Side-chain chemistry of a minibinder against a bacterial OsmC family peroxiredoxin

The difficulty with this site on a bacterial OsmC family peroxiredoxin is that so much of it is charged or polar. Lysines, an arginine, glutamates and glutamines accompany a few hydrophobic residues. Such long, flexible side chains are comfortable in water, and a binder has to repay the cost of desolvating and immobilizing them.

Target sequence: MEVKEVELELSSEATFLSKTSIGEITAGEKGLNPMELLLVSIGSCSGVDVYHILKKKRQEVKDIKIFLKGKRREKHPKIYEEIEIKYVAVGKVEEKALEQAVKLSTEKYCSVLAMVKPSTNLKISWEVKWEE

Starting binder, 70 residues: GELEIAILKSIKATVDTMLDEVHNGITYVKRVDPNNKRALDTLSDIANRLVPIHIFLDSQIEILERELRQ

A model of the two together, with the target as the first chain:
């Protein structure tokens, strides 16, 4: 069983120095926004899936850009009630391969998305920008 | 143990070859018969079925290698 541990300590006004296995970030009121960090976690976790799946499908990926937009509800707790995620793959990438990679990630492999899906409406789209 | 890992790595190499061949097939069909949606969809679906097998093999090899280090 793999275990992940992180440590946070108050470093300034409502702001925490956060120590991970590889590095440190500052999060809170005067650091990286926690709700934006959740979007980064979603995008990077799913992005890693999509990258590896496209490589296994022998696609020539020059770049992957992922755009996330979260809509928070008005009442506390102000969770994301909707998250839009758009995957843009740049290179010699087939649209079908990208579609399949995105679906494998979002429906099967992305652990971060699996944790948020019960509480959040996901709107998922993809686009290929073909480049030789 | 080490025997298990070697067998799984051999199977993974075969899956990699299959993925190469499917991709070459897709490239060929697109060049010579680009409107053959049935062939392109079938080949794409075959690749998409092979990817989970490849991911599973990666995961099992990683687990077994970690166990050898303990």

The binder meets the target with two helices. Each variant is made from the best design so far, the incumbent, and compared with it. Substituted residues always belong to the binder. Every gain, loss and tie described here, like every structure, is a computed estimate rather than a measurement.

1. His54 to Gln. This helix 2 histidine lies against target Lys56 and hydrogen bonds to it. The substitution is computed to be unfavorable. Glutamine keeps the hydrogen bond but loses the packing, which suggests that the flat ring is useful as a surface for the lysine to rest on.

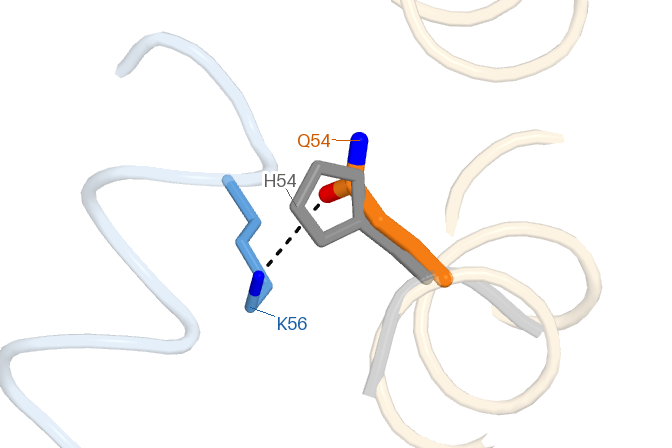
His54 to Gln beside target Lys56, with the old side chain in gray, the new one in orange and the target in blue. These views use one predicted model apiece and draw its polar contacts as dashes; only those that persist from model to model count as bonds in the text.

2. Asn48 to Asp. Also on helix 2, Asn48 hydrogen bonds to target Lys57 and sits against Gln100. The variant is predicted to bind far more weakly, and no reliable bound arrangement emerges. Aspartate has nearly the same shape, so the likely trouble is the loss of the amide's hydrogen-bond donor or the cost of partly burying a charge.

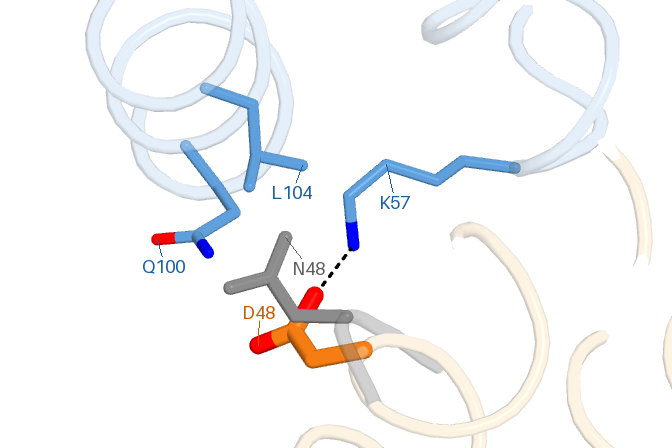
Asn48 to Asp, with target Lys57, Gln100 and Leu104.

3. Thr27 to Gln and Ser44 to Trp. Thr27 on helix 1 makes no lasting contact, while Ser44 on helix 2 only grazes target Lys57, Lys96 and Gln100. Together the substitutions are computed to be favorable, and both enter the incumbent. Gln27 hydrogen bonds to target Glu94. Trp44 covers target Glu94, Lys96 and Ala97 and makes a backbone hydrogen bond with Gln100, which loses its bond to binder Asp45. Both larger residues plausibly help by reaching across a gap, but this variant cannot divide the credit.

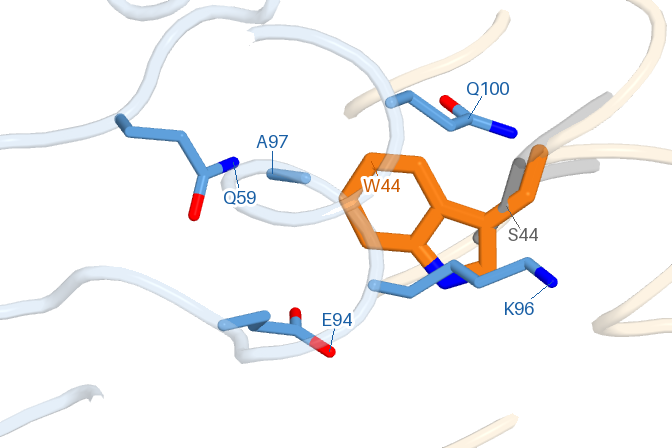
Ser44 to Trp, with target Glu94, Lys96, Ala97 and Gln100.

4. Asn48 to Ile. Here a branched hydrocarbon replaces the amide that engages target Lys57 and Gln100. Predicted binding is much weaker. Isoleucine contacts target Gln100 and Leu104, and binder Val51 also meets Leu104, but the hydrogen bond to Lys57 is gone. Added hydrophobic contact apparently cannot make up for that polar link.

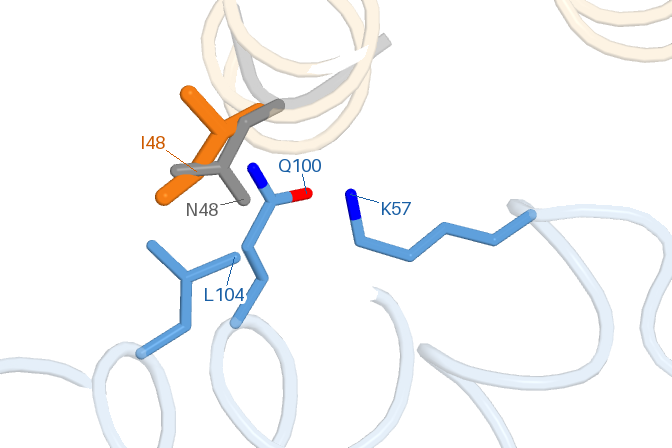
Asn48 to Ile among target Lys57, Gln100 and Leu104.

5. Pro52 to Ala. The proline, in helix 2, brushes target Leu104, Lys108 and Tyr109. The computed effect is about neutral, so the incumbent keeps proline. Alanine only just reaches Tyr109, while binder Asn48 picks up contact with Leu104. Alanine generally suits a helix better, but neither residue engages much of the target, which may explain the tie.

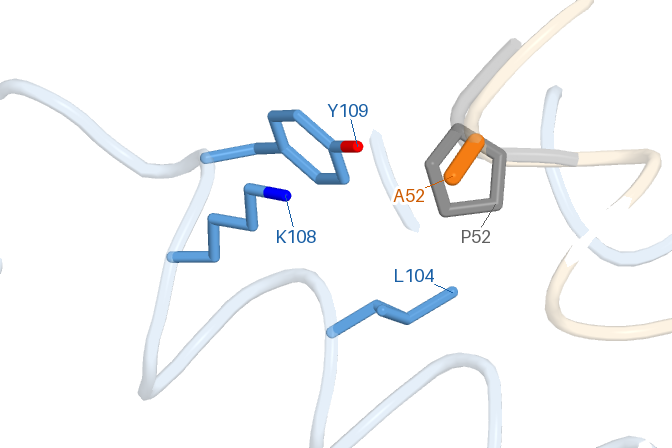
Pro52 to Ala, facing target Leu104, Lys108 and Tyr109.

6. Asp16 to Phe. From helix 1, Asp16 holds target Arg58 through a salt bridge and a backbone hydrogen bond. This variant is predicted to bind more weakly. The ring lies against the arginine, and binder Leu19 and Val51 gain contact with target Lys56 and Leu104, respectively. At this position the guanidinium group seems better served by a countercharge than by an aromatic surface.

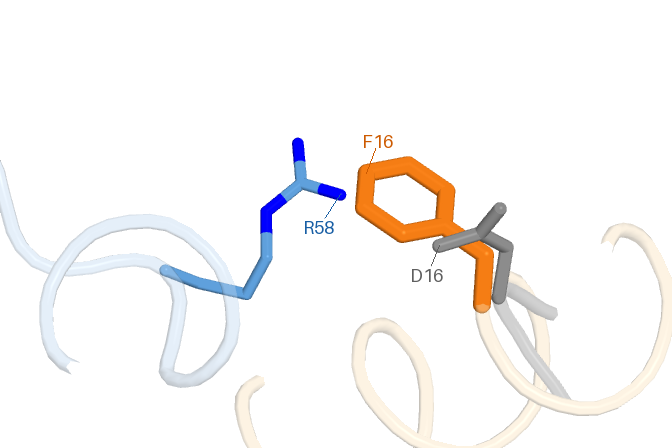
Asp16 to Phe next to target Arg58.

7. Trp44 to Asp. The tryptophan spans target Glu94, Lys96 and Ala97, with a backbone hydrogen bond to Gln100. Replacing it is computed to be strongly unfavorable. Binder Asp44 and Asp41 form salt bridges with target Lys96, binder Arg66 pairs with target Glu2, and binder Ile55 meets target Ile53. However, the indole's broad coverage disappears, as does the packing of binder Lys30 on Glu94. Exposed ion pairs are probably a poor exchange for that buried surface.

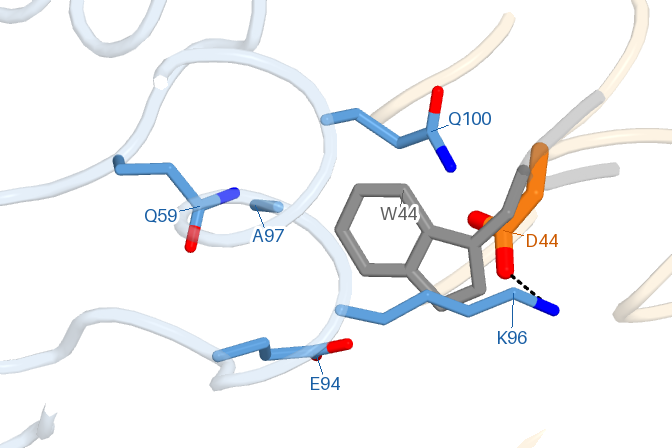
Trp44 to Asp, with target Glu94, Lys96, Ala97 and Gln100.

8. Ala47 to Tyr and Asn48 to Val. Ala47 on helix 2 lightly touches target Lys57, while its neighbor bonds to that lysine and rests on Gln100. The pair is predicted to bind far more weakly, with no trustworthy placement on the target. Losing Asn48 could be enough, given variants 2 and 4, so the tyrosine's own effect is unknown.

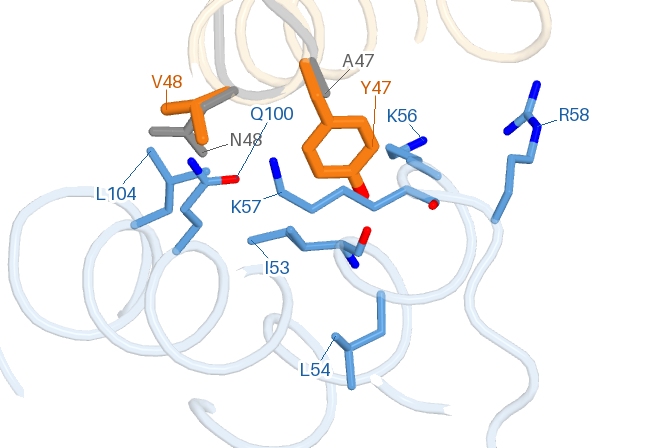
Ala47 to Tyr and Asn48 to Val, overlaid on the earlier design's pose near target Lys56, Lys57, Gln100 and Leu104.

9. Asp20 to Tyr. One helical turn from Asp16, this aspartate also forms a salt bridge with target Arg58. The substitution is computed to be highly unfavorable, and the modelled complex is too uncertain to assign contacts. Loss of the charge is a reasonable suspect, perhaps compounded by the bulk of the ring.

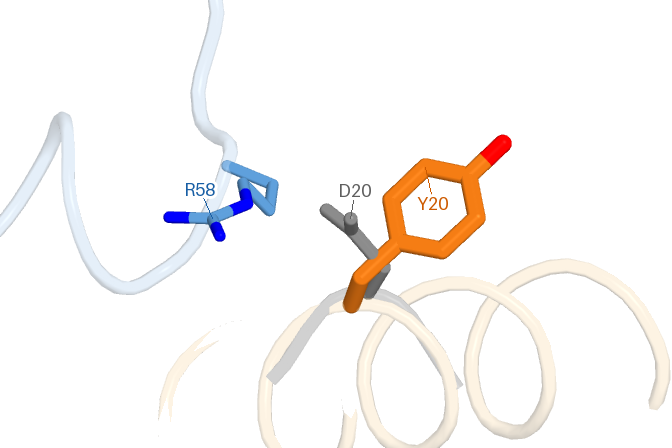
Asp20 to Tyr, superimposed on the earlier design's pose beside target Arg58.

10. Asp20 to Pro. The same partner of target Arg58 now becomes a small, cyclic residue. Weaker binding is predicted. Proline touches the arginine but cannot pair with its charge. Binder Asp16 also loses its salt bridge and backbone hydrogen bond to Arg58, and binder Ile55 comes off target Lys56, so proline may disturb the local helix geometry as well.

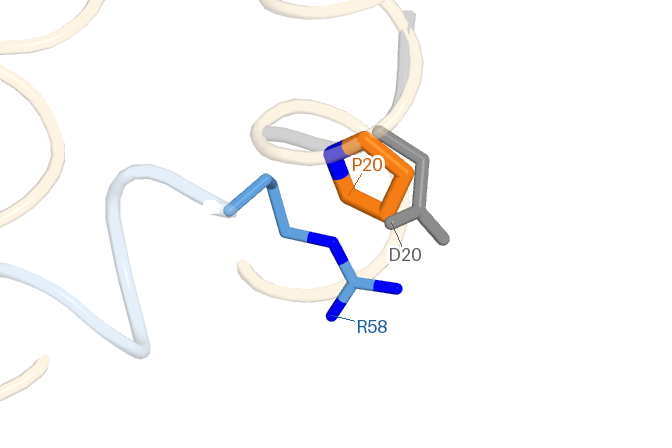
Asp20 to Pro, with target Arg58.

11. Leu19 to Lys. This helix 1 leucine makes only glancing contact with target Lys56 and Arg58. The variant is predicted to bind much more weakly. The new lysine lies against both, bringing its positive charge close to Arg58. Although binder Val51 gains contact with target Leu104, binder His54 and Asp58 lose their polar bonds to Lys56. Repulsion within this basic patch probably unsettles the surrounding network.

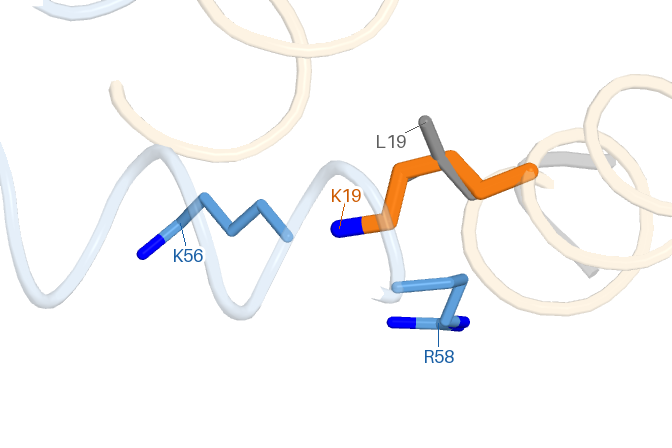
Leu19 to Lys near target Lys56 and Arg58.

12. Ala47 to Asn. The alanine's methyl group scarcely reaches target Lys57. Tighter binding is predicted, and Asn47 joins the incumbent. The asparagine both lies against Lys57 and hydrogen bonds to it. A modest polar extension appears to give that lysine another partner alongside binder Asn48.

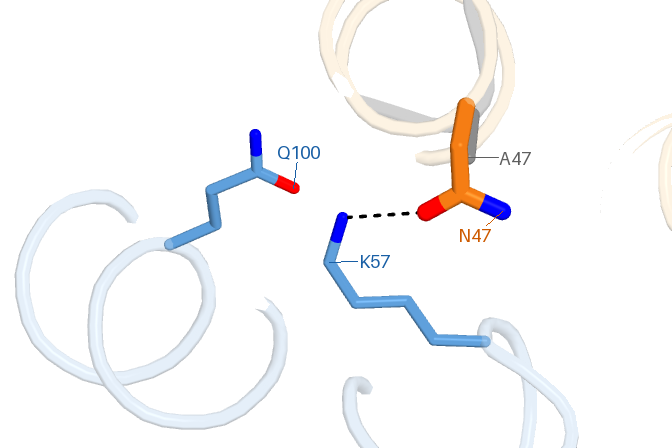
Ala47 to Asn, with target Lys57 and Gln100.

13. Leu19 to Gln and Asp58 to Trp. In the current incumbent, Leu19 rests against target Arg58, and Asp58 on helix 2 forms a salt bridge with target Lys56. The combination is computed to be unfavorable. Gln19 contacts Lys56 and Arg58, and binder Val51 meets target Leu104, but Trp58 finds no stable partner. Lys56 loses both the salt bridge and its hydrogen bond with binder His54. That is a plausible cause, though neither substitution can be blamed individually.

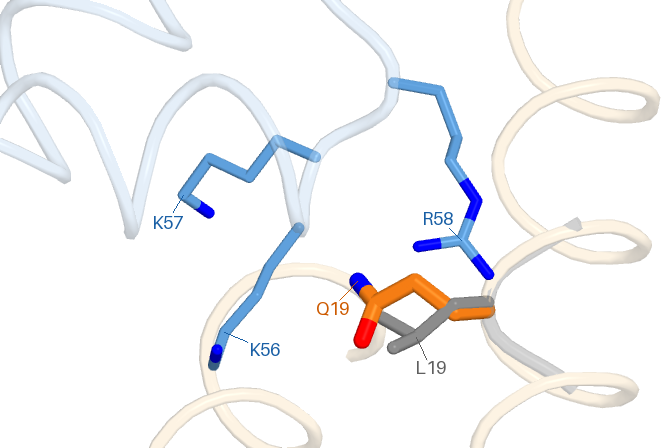
Leu19 to Gln, with target Lys56, Lys57 and Arg58.

14. Asp20 to Glu. This lengthens the side chain paired with target Arg58 by one methylene. The variant is predicted to bind more weakly. The salt bridge persists, so the contacts do not explain the result. The longer, more flexible chain may simply cost more to hold in place.

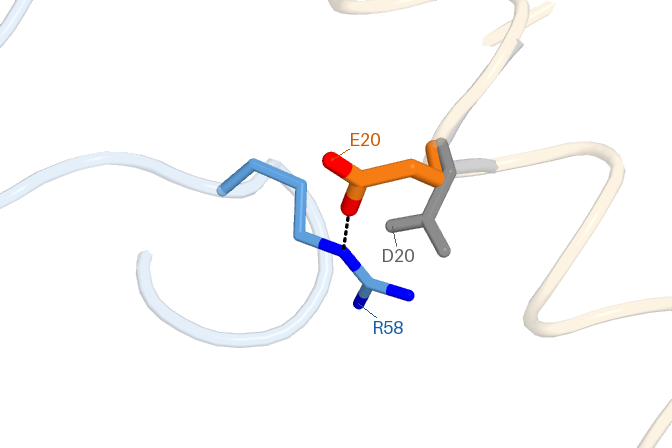
Asp20 to Glu beside target Arg58.

15. Asp45 to Pro and Ile55 to Arg. On helix 2, Asp45 skims target Gln100, while Ile55 nestles against target Lys56 and Tyr109. The computed effect is very unfavorable, and the binder has no dependable position on the target. Proline could distort the helix, and arginine brings positive charge to a packing site beside a lysine. Either or both may be responsible.

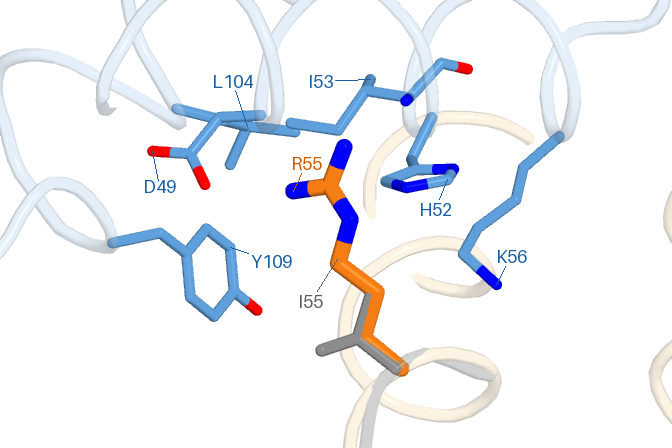
Ile55 to Arg, overlaid on the earlier design's pose near target Ile53, Lys56, Leu104 and Tyr109.

16. Thr14 to Asp. This helix 1 threonine has no consistent contact with the target. Predicted binding is essentially unchanged, and the incumbent stands. Aspartate finds no partner either, suggesting that extra negative charge does little unless it is placed near a basic residue of the target.

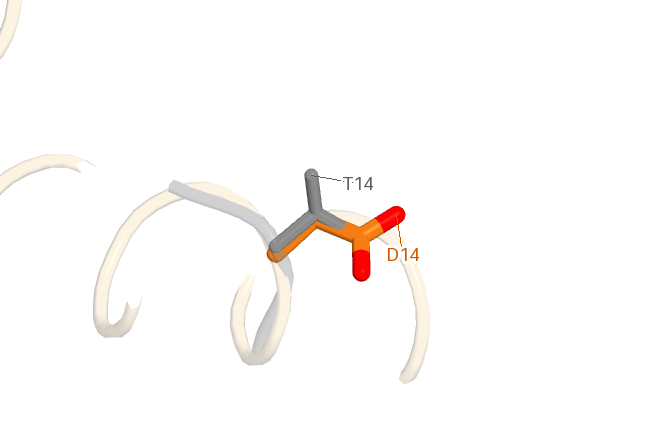
Thr14 to Asp, with no target residue close enough to draw.

17. Asn24 to Arg. Further along helix 1, Asn24 likewise lacks a regular target partner. The substitution is computed to be unfavorable. Arginine makes no lasting contact, leaving no direct explanation. Longer-range repulsion from the basic site is one possibility.

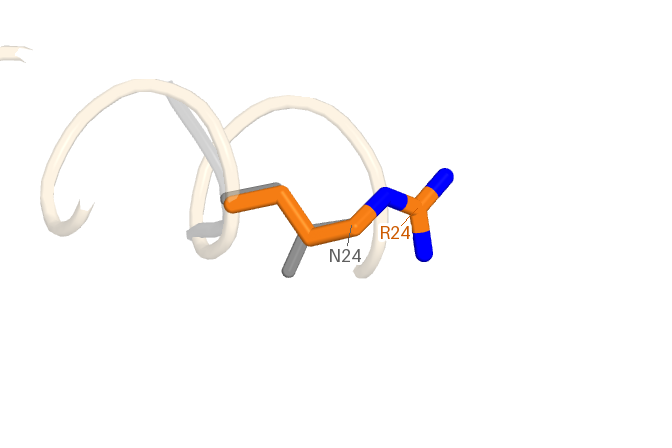
Asn24 to Arg, with no target residue within drawing distance.

18. Pro52 to Met. The proline sits at the edge of contact with target Leu104, Lys108 and Tyr109. This variant is predicted to bind more tightly and becomes the incumbent. Methionine settles against those same residues, while binder Asn48 gains contact with Leu104 and binder Ile55 with target Ile53. Since alanine is neutral here, the gain probably comes from filling the space more than from removing proline.

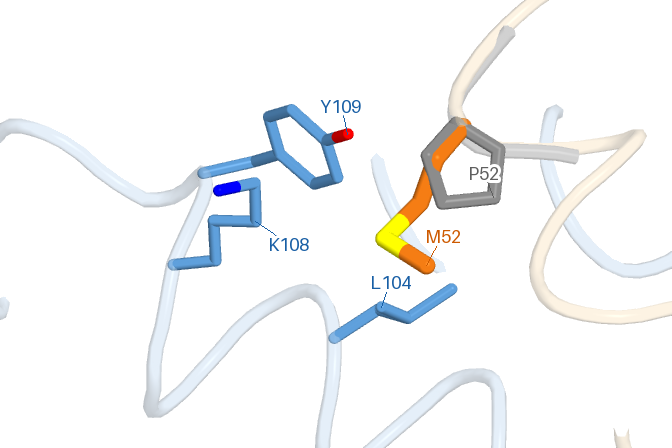
Pro52 to Met, facing target Leu104, Lys108 and Tyr109.

19. Trp44 to Tyr. The tryptophan now covers target Glu94, Lys96, Ala97 and Gln100. The smaller aromatic is computed to be unfavorable. Tyrosine hydrogen bonds to Glu94 and retains the backbone bond with Gln100, but its packing shrinks to Lys96. Binder Lys30 no longer lies against Glu94, and binder Asn47 loses its hydrogen bond to target Lys57. As with aspartate, lost coverage seems to outweigh a new polar contact.

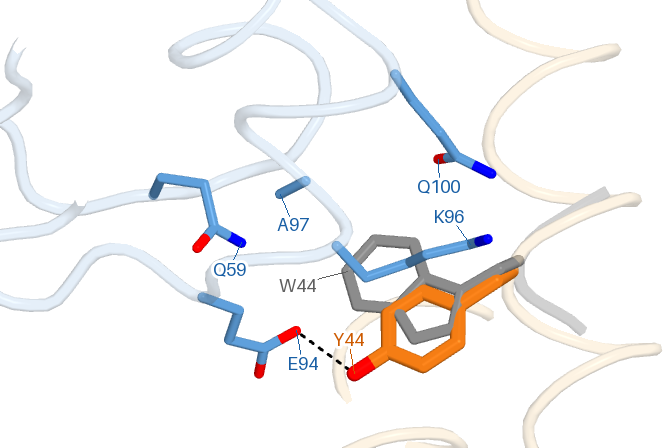
Trp44 to Tyr, with target Glu94, Lys96, Ala97 and Gln100.

The best design overall is variant 18, carrying Thr27 to Gln, Ser44 to Trp, Ala47 to Asn and Pro52 to Met. It is predicted to bind far more tightly than the start, and its interface is modelled with confidence.

Final sequence: GELEIAILKSIKATVDTMLDEVHNGIQYVKRVDPNNKRALDTLWDINNRLVMIHIFLDSQIEILERELRQ

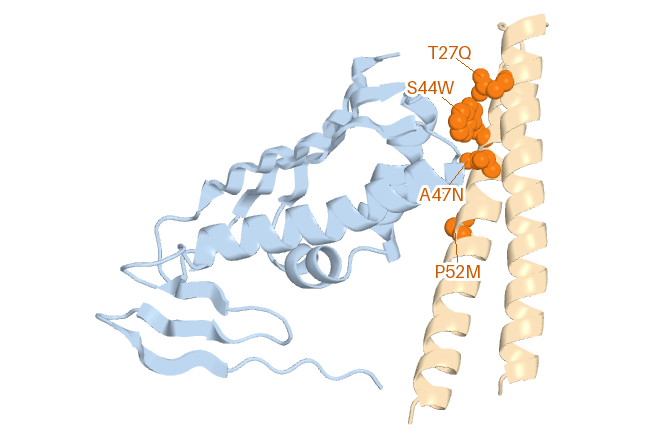
The final complex, with the target in pale blue, the binder in pale orange and side chains that differ from the start as orange spheres.

The predictions favor a binder that gives the target's basic stretch closely fitted partners. Target Arg58 takes the short carboxylates of binder Asp16 and Asp20, with His23 alongside. Target Lys57 takes the neutral amides of binder Asn47 and Asn48, and target Lys56 takes the ring of binder His54 and the charge of Asp58. Binder Gln27 and Lys30 supply a hydrogen bond and a countercharge to target Glu94.

They also favor generous nonpolar coverage around those bonds: tryptophan at binder position 44 over target Glu94, Lys96, Ala97 and Gln100, and a long hydrophobic chain such as methionine at 52 against target Leu104, Lys108 and Tyr109. The branched binder residues Val51 and Ile55 cover target Ile53 and Lys56. They disfavor positive charge near target Arg58, a smaller residue at binder position 44, and replacement of binder Asp20 or Asn48, even by a close chemical relative.